User: What chemical problem does this site on cytochrome c556 from Brachymonas pose for a nanobody?

The target sequence is MKSIAQWGRAVLVAGLGFSSVAASAQWMTFPKAEDAVAYRKGAFEVMEHHFSRLSAMALKRIPWDQAQAVEDANVVMVMARLPFHGFVPGSGAPLVNTRANEFVWTARPRFDASAQQLREKVDKLPAAARAGDLDVLKKLVIDAGSTCRKCHDQFRNR

The starting nanobody is QVQLVESGGGLVQAGGSLRLSCAASGFAVSDANNYWYRQAPGKEREWVAAIARIDGWTEYADSVKGRFTISRDNAKNTVYLQMNSLKPEDTAVYYCYVSGSKRYWGQGTQVTVSA

Backbone model:
């Protein structure tokens, strides 16, 4: 685990061999738990916006724009990763006010598996967008959307 | 008004068993995720067990796996914690907790495990 919990240069200057470093690394990117909540909410909003526009093009609700579709697909792919950095310990109920339910932490392996399934679905979007294959892209956005809903049903309070 | 009322706590010798109940009123336990927490003297409140709203899967803290079982009876609107093979370190106030559209705590019930 890498962290800003730099070992303290003074400790290393003391010339004593130490075991590995670890610290409150999860807190080094979020000073307060509320910052982690705001980070993941904002990241999901970005993902939702670009996924919605990509989906609308794939479902023929708005005109197809291949350059825009590729951009949206690439953003969705990145954003399927970033929000999950915001689910640090101490950033859930009952300690903070959040729509994320407690299973995010109490069933962490299931939560992580759901996140991985989402990534596997959305990682296919950029290639389909580049190909301009609307039939394939339509199927992929439906599959990704279903994965989003399943995750929300399990891990988000209404 | 929503209420959660725990019962079934008490004094028990190590190796013994207790069954805690959390009777809910003002909402259906099937509409929320249901949890047990505990707080030992001088310690922070910690999660113990959980049962999911949708498919009823269960999760447990490592310290209680294999000894404690959470369950839900929707007809009685009640959540249970069966505690077996109790140890002195299980001594705590046990709280039921529900998490759905809103979050609610019970009042707590004392469990004391004597050596």
């Amino acid at each position: 685990m890498k962290s800003i919990a730099q070992w303290g240069r003074a400790v290393l200057v003391a010339g004593l061999g130490f075991s590995s470093v670890a610290a409150s690394a999860q807190w080094m990117t979020f000073p307060k738990a509320e910052d982690a909540v705001a980070y993941r909410k904002g990241a999901f909003e970005v993902m939702e916006h670009h996924f919605s526009r990509l989906s609308a093009m794939a479902l023929k609700r708005i005109p197809w724009d291949q350059a825009q579709a590729v951009e949206d697909a690439n953003v969705v792919m990145v954003m399927a990763r970033l929000p999950f950095h915001g689910f640090v310990p101490g950033s859930g109920a009952p300690l903070v006010n959040t729509r994320a339910n407690e299973f995010v932490w109490t069933a962490r392996p299931r939560f992580d598996a759901s996140a991985q399934q989402l990534r596997e679905k959305v990682d296919k979007l950029p290639a389909a967008a580049r190909a301009g294959d609307l039939d394939v892209l339509k199927k992929l956005v439906i599959d990704a959307g279903s994965t989003c809903r399943k995750c929300h049903d399990q891990f988000r309070n209404r | 008004q929503v209420q959660l009322v725990e019962s079934g706590g008490g004094l028990v010798q190590a190796g013994g068993s207790l069954r805690l109940s959390c009777a809910a009123s003002g909402f259906a336990v099937s509409d929320a995720n249901n949890y047990w927490y505990r707080q030992a003297p001088g310690k922070e409140r910690e999660w113990v067990a959980a049962i999911a709203r949708i498919d009823g899967w269960t999760e447990y803290a490592d310290s209680v796996k294999g000894r404690f079982t959470i369950s839900r009876d929707n007809a009685k609107n009640t959540v249970y914690l069966q505690m077996n093979s109790l140890k002195p370190e299980d001594t705590a106030v046990y709280y039921c907790y529900v998490s759905g559209s809103k979050r609610y705590w019970g009042q707590g019930t004392q469990v004391t495990v004597s050596a």

Reply: It mixes greasy and charged surface. The target's Phe103 lies in a helical stretch with Glu102, Thr106 and Arg110, while Asp153, Asn157 and Arg158 add more polar groups. A binder has to cover the nonpolar parts while leaving the charges with partners or water. All structures and binding outcomes here are computed predictions, not measurements. Residues are numbered sequentially along each chain, not by an antibody scheme.

User: What does S101R do in CDR3?

Reply: It is predicted to be beneficial. The binder's Ser101 only grazes the target's Arg158, whereas arginine packs against it. Added contact may outweigh the repulsion between like charges, though that is uncertain. This variant becomes the parent sequence.

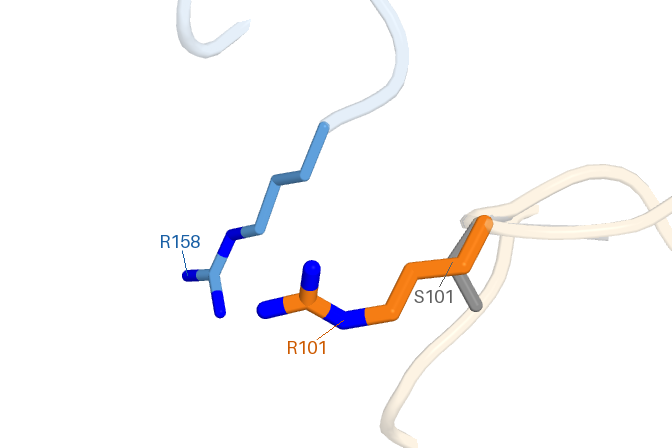
S101R beside target Arg158, with the old side chain in gray, the new one in orange and target residues in blue. Here and below, any dashes link polar atoms that lie close in one sampled model; a bond that most other predictions lack is treated as absent in the text.

User: And A50F, in CDR2?

Reply: That is a large predicted loss. The binder's Ala50 rests against the target's Phe103, and with phenylalanine there the complex has no reliable placement. Presumably a methyl group fits where a second ring cannot. Alanine stays.

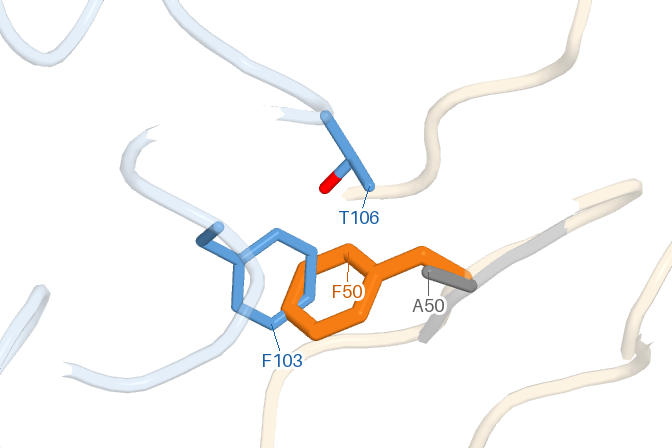
A50F overlaid on the parent's pose, with target Phe103 and Thr106.

User: How does Y35F in CDR1 fare?

Reply: The modelled interface improves. Phenylalanine keeps the tyrosine's packing on the target's Glu102 and Phe103 but gives up its hydrogen bonding to Glu102. The ring seems to be the useful part, although the contacts do not show why removing the hydroxyl helps. The parent sequence now carries S101R/Y35F.

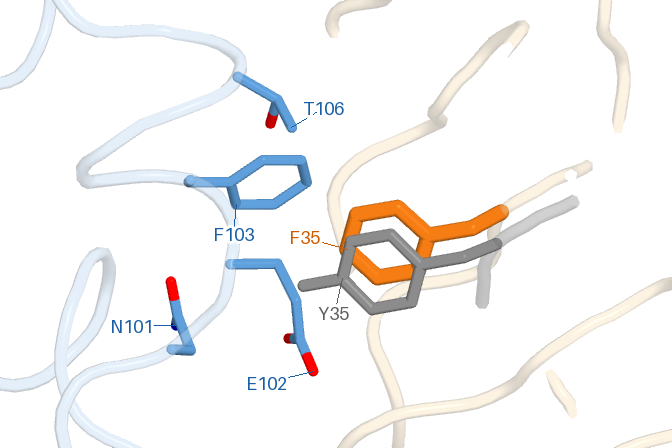
Y35F with target Asn101, Glu102, Phe103 and Thr106.

User: What about W57P in CDR2?

Reply: It is predicted to be severely damaging. The binder's Trp57 spreads across the target's Phe103, Ala107 and Arg110, while proline just brushes Arg110. The binder's Arg53 also loses its hydrogen bond to the backbone of target Asp153, so proline may distort the loop as well as shrink the contact. The swap is dropped.

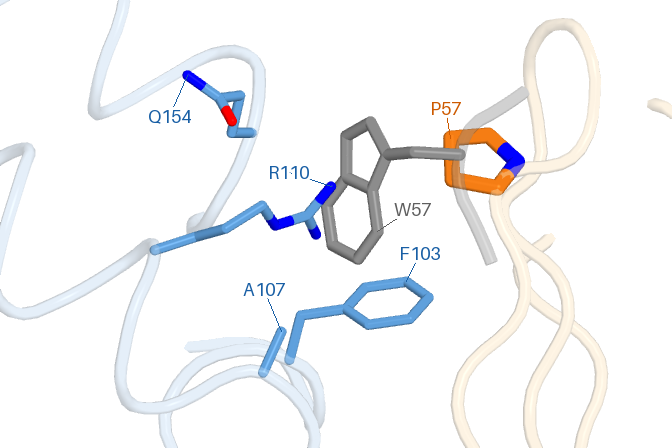
W57P with target Phe103, Ala107, Arg110 and Gln154.

User: What happens with Y97R in CDR3?

Reply: This variant is predicted to bind much worse. The binder's Tyr97 packs on the target's Glu102 and hydrogen-bonds to it. Arginine instead forms a salt bridge with Glu102 and leans on target Pro94. Those contacts look reasonable and do not explain the loss. Tyrosine is kept.

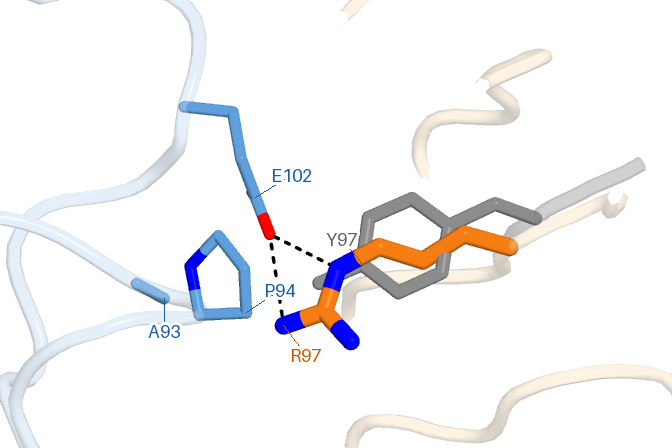
Y97R with target Ala93, Pro94 and Glu102.

User: And A52G, in CDR2?

Reply: It is predicted to be deleterious. The binder's Ala52 packs against the target's Phe103, which glycine hardly reaches. Losing the methyl probably leaves a gap and may loosen the loop, so the parent sequence stands.

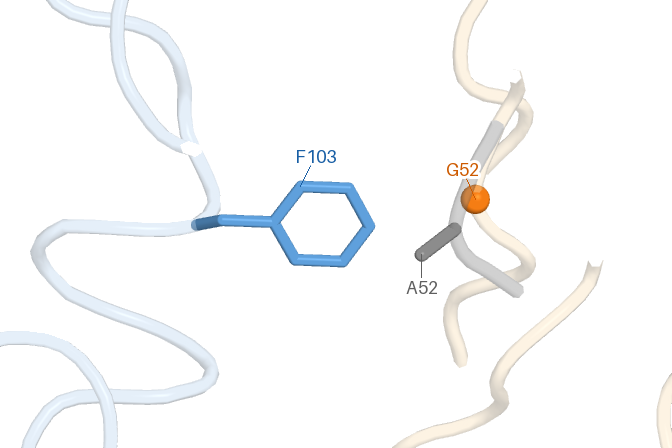
A52G beside target Phe103.

User: How does W57Y compare?

Reply: It is predicted to be neutral. Tyrosine covers the same target residues as tryptophan, Phe103, Ala107 and Arg110, suggesting that either aromatic ring serves. The salt bridge to Arg110 passes from the binder's Glu59 to its Asp55. Binder Arg53 trades its bond to target Asp153 for packing on target Arg158, and binder Arg101 is no longer close to that charge. With no net gain, Trp57 remains.

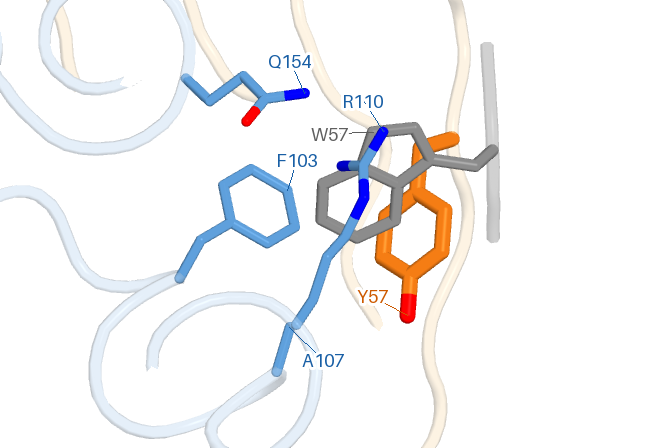
W57Y with target Phe103, Ala107, Arg110 and Gln154.

User: What does R53T do in CDR2?

Reply: The modelled interface deteriorates. The binder's Arg53 hydrogen-bonds to the backbone of the target's Asp153, despite lying near the positive Arg158. Threonine makes no lasting contact with the target. The long side chain's reach appears to be worth the repulsion, and arginine is retained.

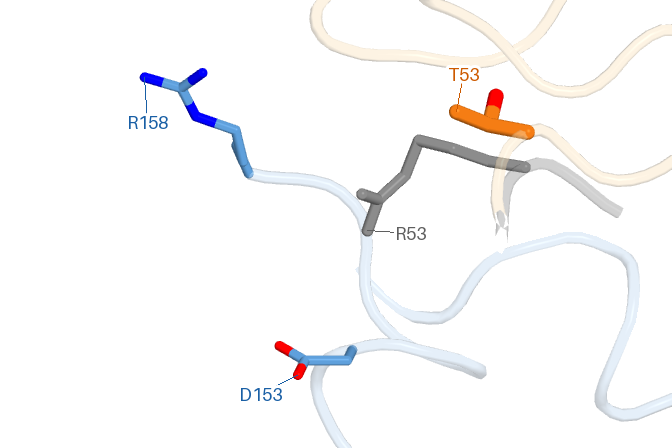
R53T with target Asp153 and Arg158.

User: What about Y97V?

Reply: It brings a large predicted loss, with no dependable binding arrangement. Valine is probably too short to replace the binder tyrosine's contact with the target's Glu102. The swap is discarded.

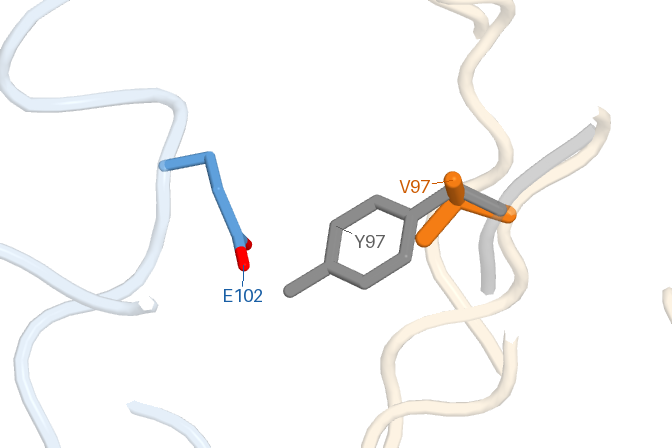
Y97V overlaid on the parent's pose, with target Glu102.

User: And Y97K?

Reply: It is predicted to be tolerated, without a gain. Lysine replaces the tyrosine's packing and hydrogen bond with a salt bridge to the target's Glu102. Meanwhile the binder's Arg103 loses its contacts with target Ala93 and the backbone of Thr98 and Ala100. Arginine at 97 forms the same bridge and fares far worse, so charge alone cannot decide this position; lysine's slimmer tip may fit more easily. Tyr97 stays.

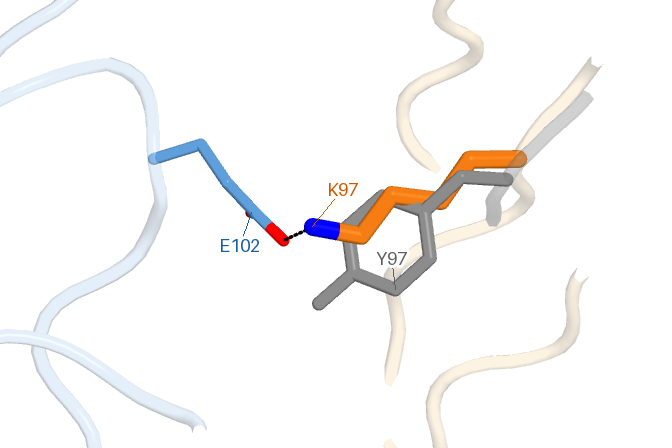
Y97K beside target Glu102.

User: How does I51V in CDR2 turn out?

Reply: Predicted binding is essentially unchanged. Either side chain only skims the target's Phe103, so trimming one carbon probably matters little. The binder's Arg103 loses its hydrogen bond to the backbone of target Thr98 at no evident cost. The parent sequence keeps isoleucine.

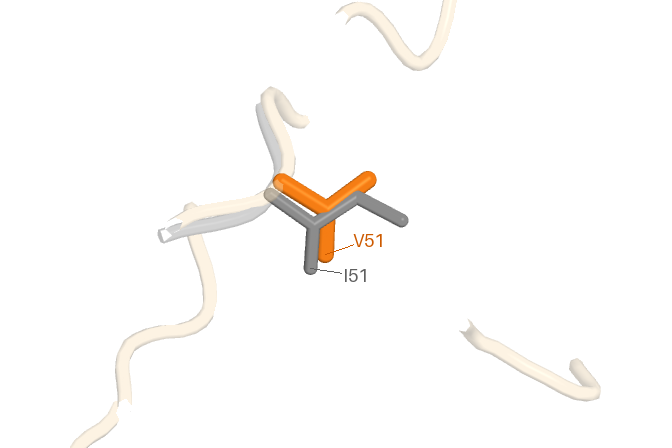
I51V, with no target residue near enough to be drawn.

User: What does N33V do in CDR1?

Reply: It is predicted to be advantageous. The binder's Asn33 packs on the target's Phe103, and valine packs on both Phe103 and Asn101. A compact nonpolar group plausibly suits that ring better than an amide does.

The neighbours adjust too. The backbone of binder Ser99 gains a hydrogen bond to target Asn101, and binder Asp55 takes over the salt bridge to target Arg110 from Glu59. Glu59 now packs on Phe103, while binder Trp57 leaves Phe103 and Ala107. The parent sequence becomes S101R/Y35F/N33V.

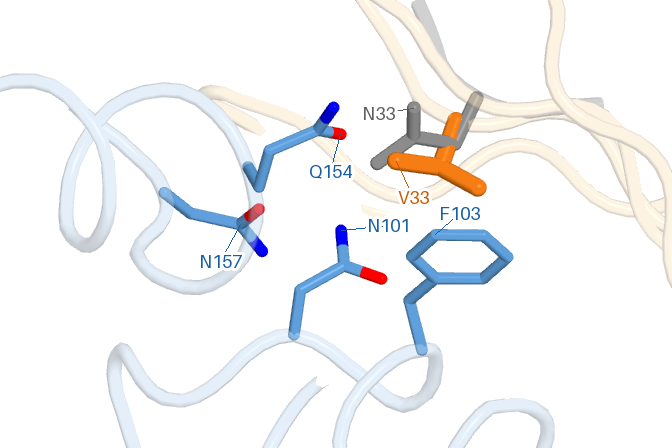
N33V with target Asn101, Phe103, Gln154 and Asn157.

User: And V33R?

Reply: The variant is predicted to bind far worse, and its position on the target becomes uncertain. The binder's Val33 sits against the target's Asn101 and Phe103, where a long, charged side chain probably lacks both room and water. Valine is kept.

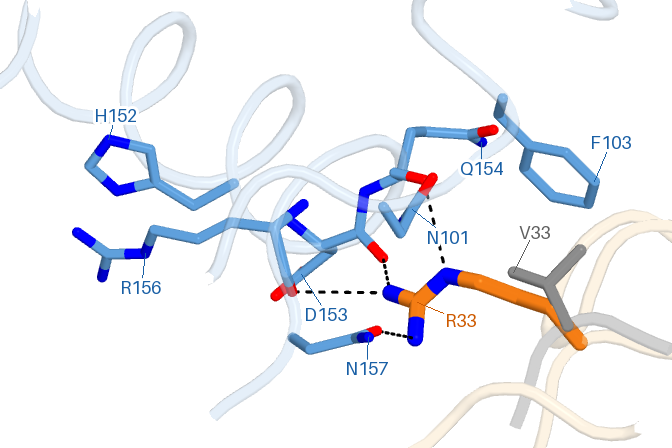
V33R with nearby target residues, including Asn101, Phe103, Asp153 and Asn157.

User: What about S99G in CDR3?

Reply: It is predicted to be strongly deleterious. The binder's Ser99 hydrogen-bonds to the target's Asn101, Glu102 and Asn157, and without it no convincing complex emerges. Glycine removes the hydroxyl and adds flexibility, either of which could undo that network. Serine stays.

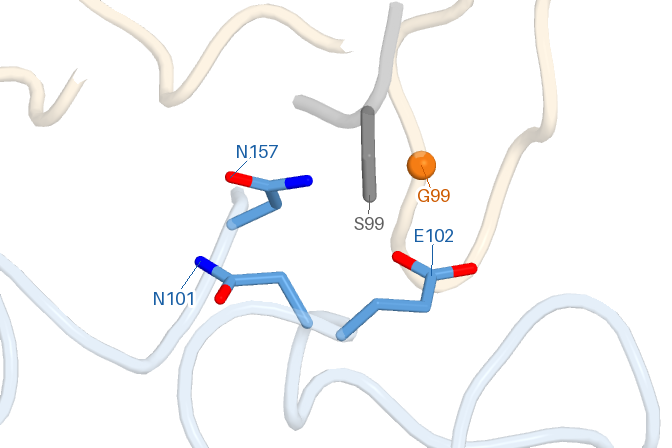
S99G with target Asn101, Glu102 and Asn157.

User: How does F35T fare?

Reply: It is a large predicted loss. In the parent sequence, the binder's Phe35 lies across the target's Glu102, Phe103 and Thr106. With threonine the binder has no well-defined placement, perhaps because so small and polar a group cannot span that patch. The swap is not kept.

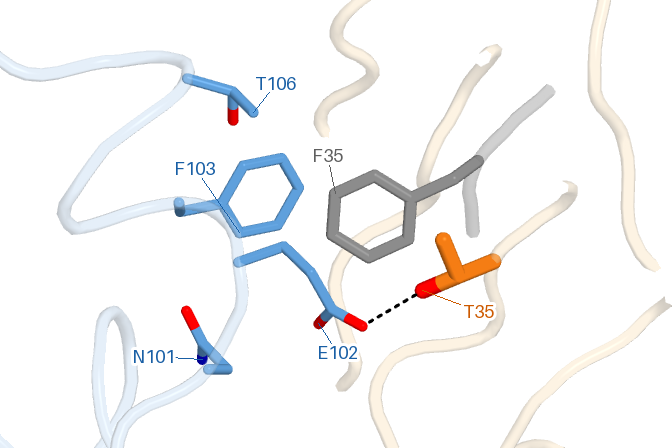
F35T with target Asn101, Glu102, Phe103 and Thr106.

User: What happens with Y97F?

Reply: It is predicted to be neutral. Phenylalanine still packs on the target's Glu102 but cannot hydrogen-bond to it, which suggests that the binder tyrosine's hydroxyl is dispensable. The parent sequence is unchanged.

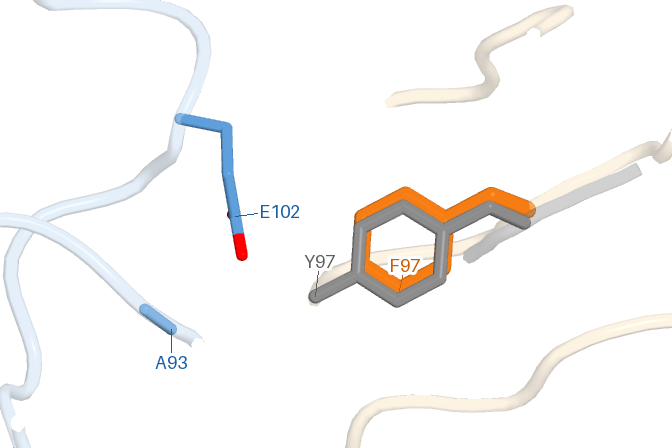
Y97F with target Ala93 and Glu102.

User: And F35Y?

Reply: It is predicted to be tolerated, about level with the parent sequence. Tyrosine keeps the packing on the target's Glu102 and Thr106, and hydrogen-bonds to Asn101 and the backbone of Phe103 instead of packing on Phe103. Its hydroxyl has different partners now that the binder carries Val33, which may be why phenylalanine's earlier advantage does not recur. Phe35 remains.

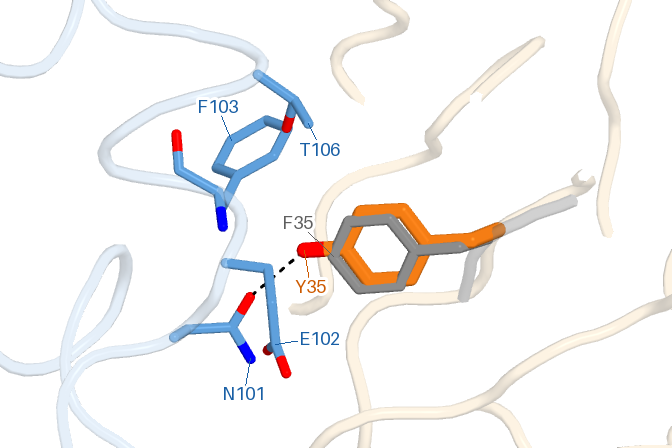
F35Y with target Asn101, Glu102, Phe103 and Thr106.

User: What does F35I do?

Reply: The modelled interface deteriorates sharply. Isoleucine still touches the target's Glu102 but loses Phe103 and Thr106. The binder's Ser99 loses its bonds to target Asn101, and binder Asp55 its salt bridge to target Arg110, although binder Trp57 regains Phe103. Being hydrophobic is apparently not enough without a ring's breadth, and the swap is dropped.

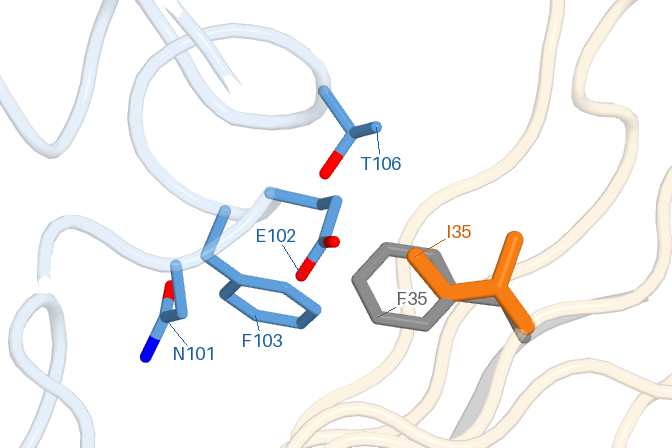
F35I with target Asn101, Glu102, Phe103 and Thr106.

User: Which design is best overall?

Reply: The variant carrying N33V/Y35F/S101R is predicted to bind far better than the starting nanobody, with a confidently modelled interface.

Its sequence is QVQLVESGGGLVQAGGSLRLSCAASGFAVSDAVNFWYRQAPGKEREWVAAIARIDGWTEYADSVKGRFTISRDNAKNTVYLQMNSLKPEDTAVYYCYVSGRKRYWGQGTQVTVSA

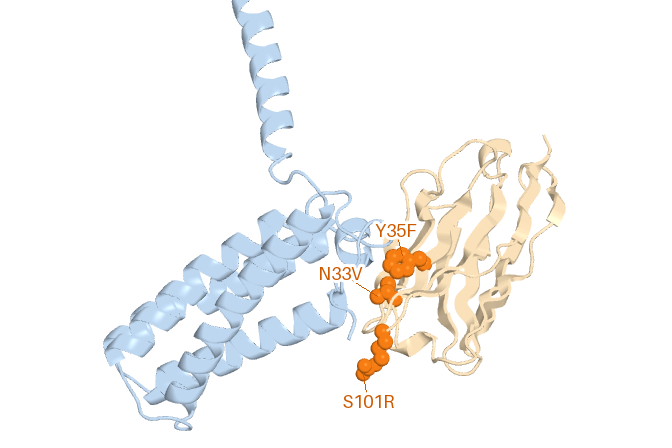
The whole final complex, with the target in pale blue, the binder in pale orange and side chains that differ from the start as orange spheres.

User: What does this target want from a binder?

Reply: The predictions favor a close nonpolar fit around the target's Phe103, with compact valine at binder position 33, alanines at 50 and 52, and an aromatic ring at 35. Another aromatic at 57 suits the target's Arg110, which also pairs with binder Asp55.

On the polar side, they favor binder Ser99 bonding to the target's Asn101, Glu102 and Asn157, and binder Arg53 reaching the backbone of target Asp153. Glu102 accepts tyrosine, phenylalanine or lysine at binder position 97, and forms a salt bridge with binder Arg103, which no swap tests. Arginine is favored over serine at binder position 101, though it keeps no clear target contact in the final model.

On the binder, the predictions argue against bulk at 33 or 50, small or branched replacements for the ring at 35, glycine at 52 or 99, threonine at 53, proline at 57, and valine or arginine at 97. Overall, they favor side chains that fit the space and preserve their neighbours' contacts over ones that merely offer a complementary charge.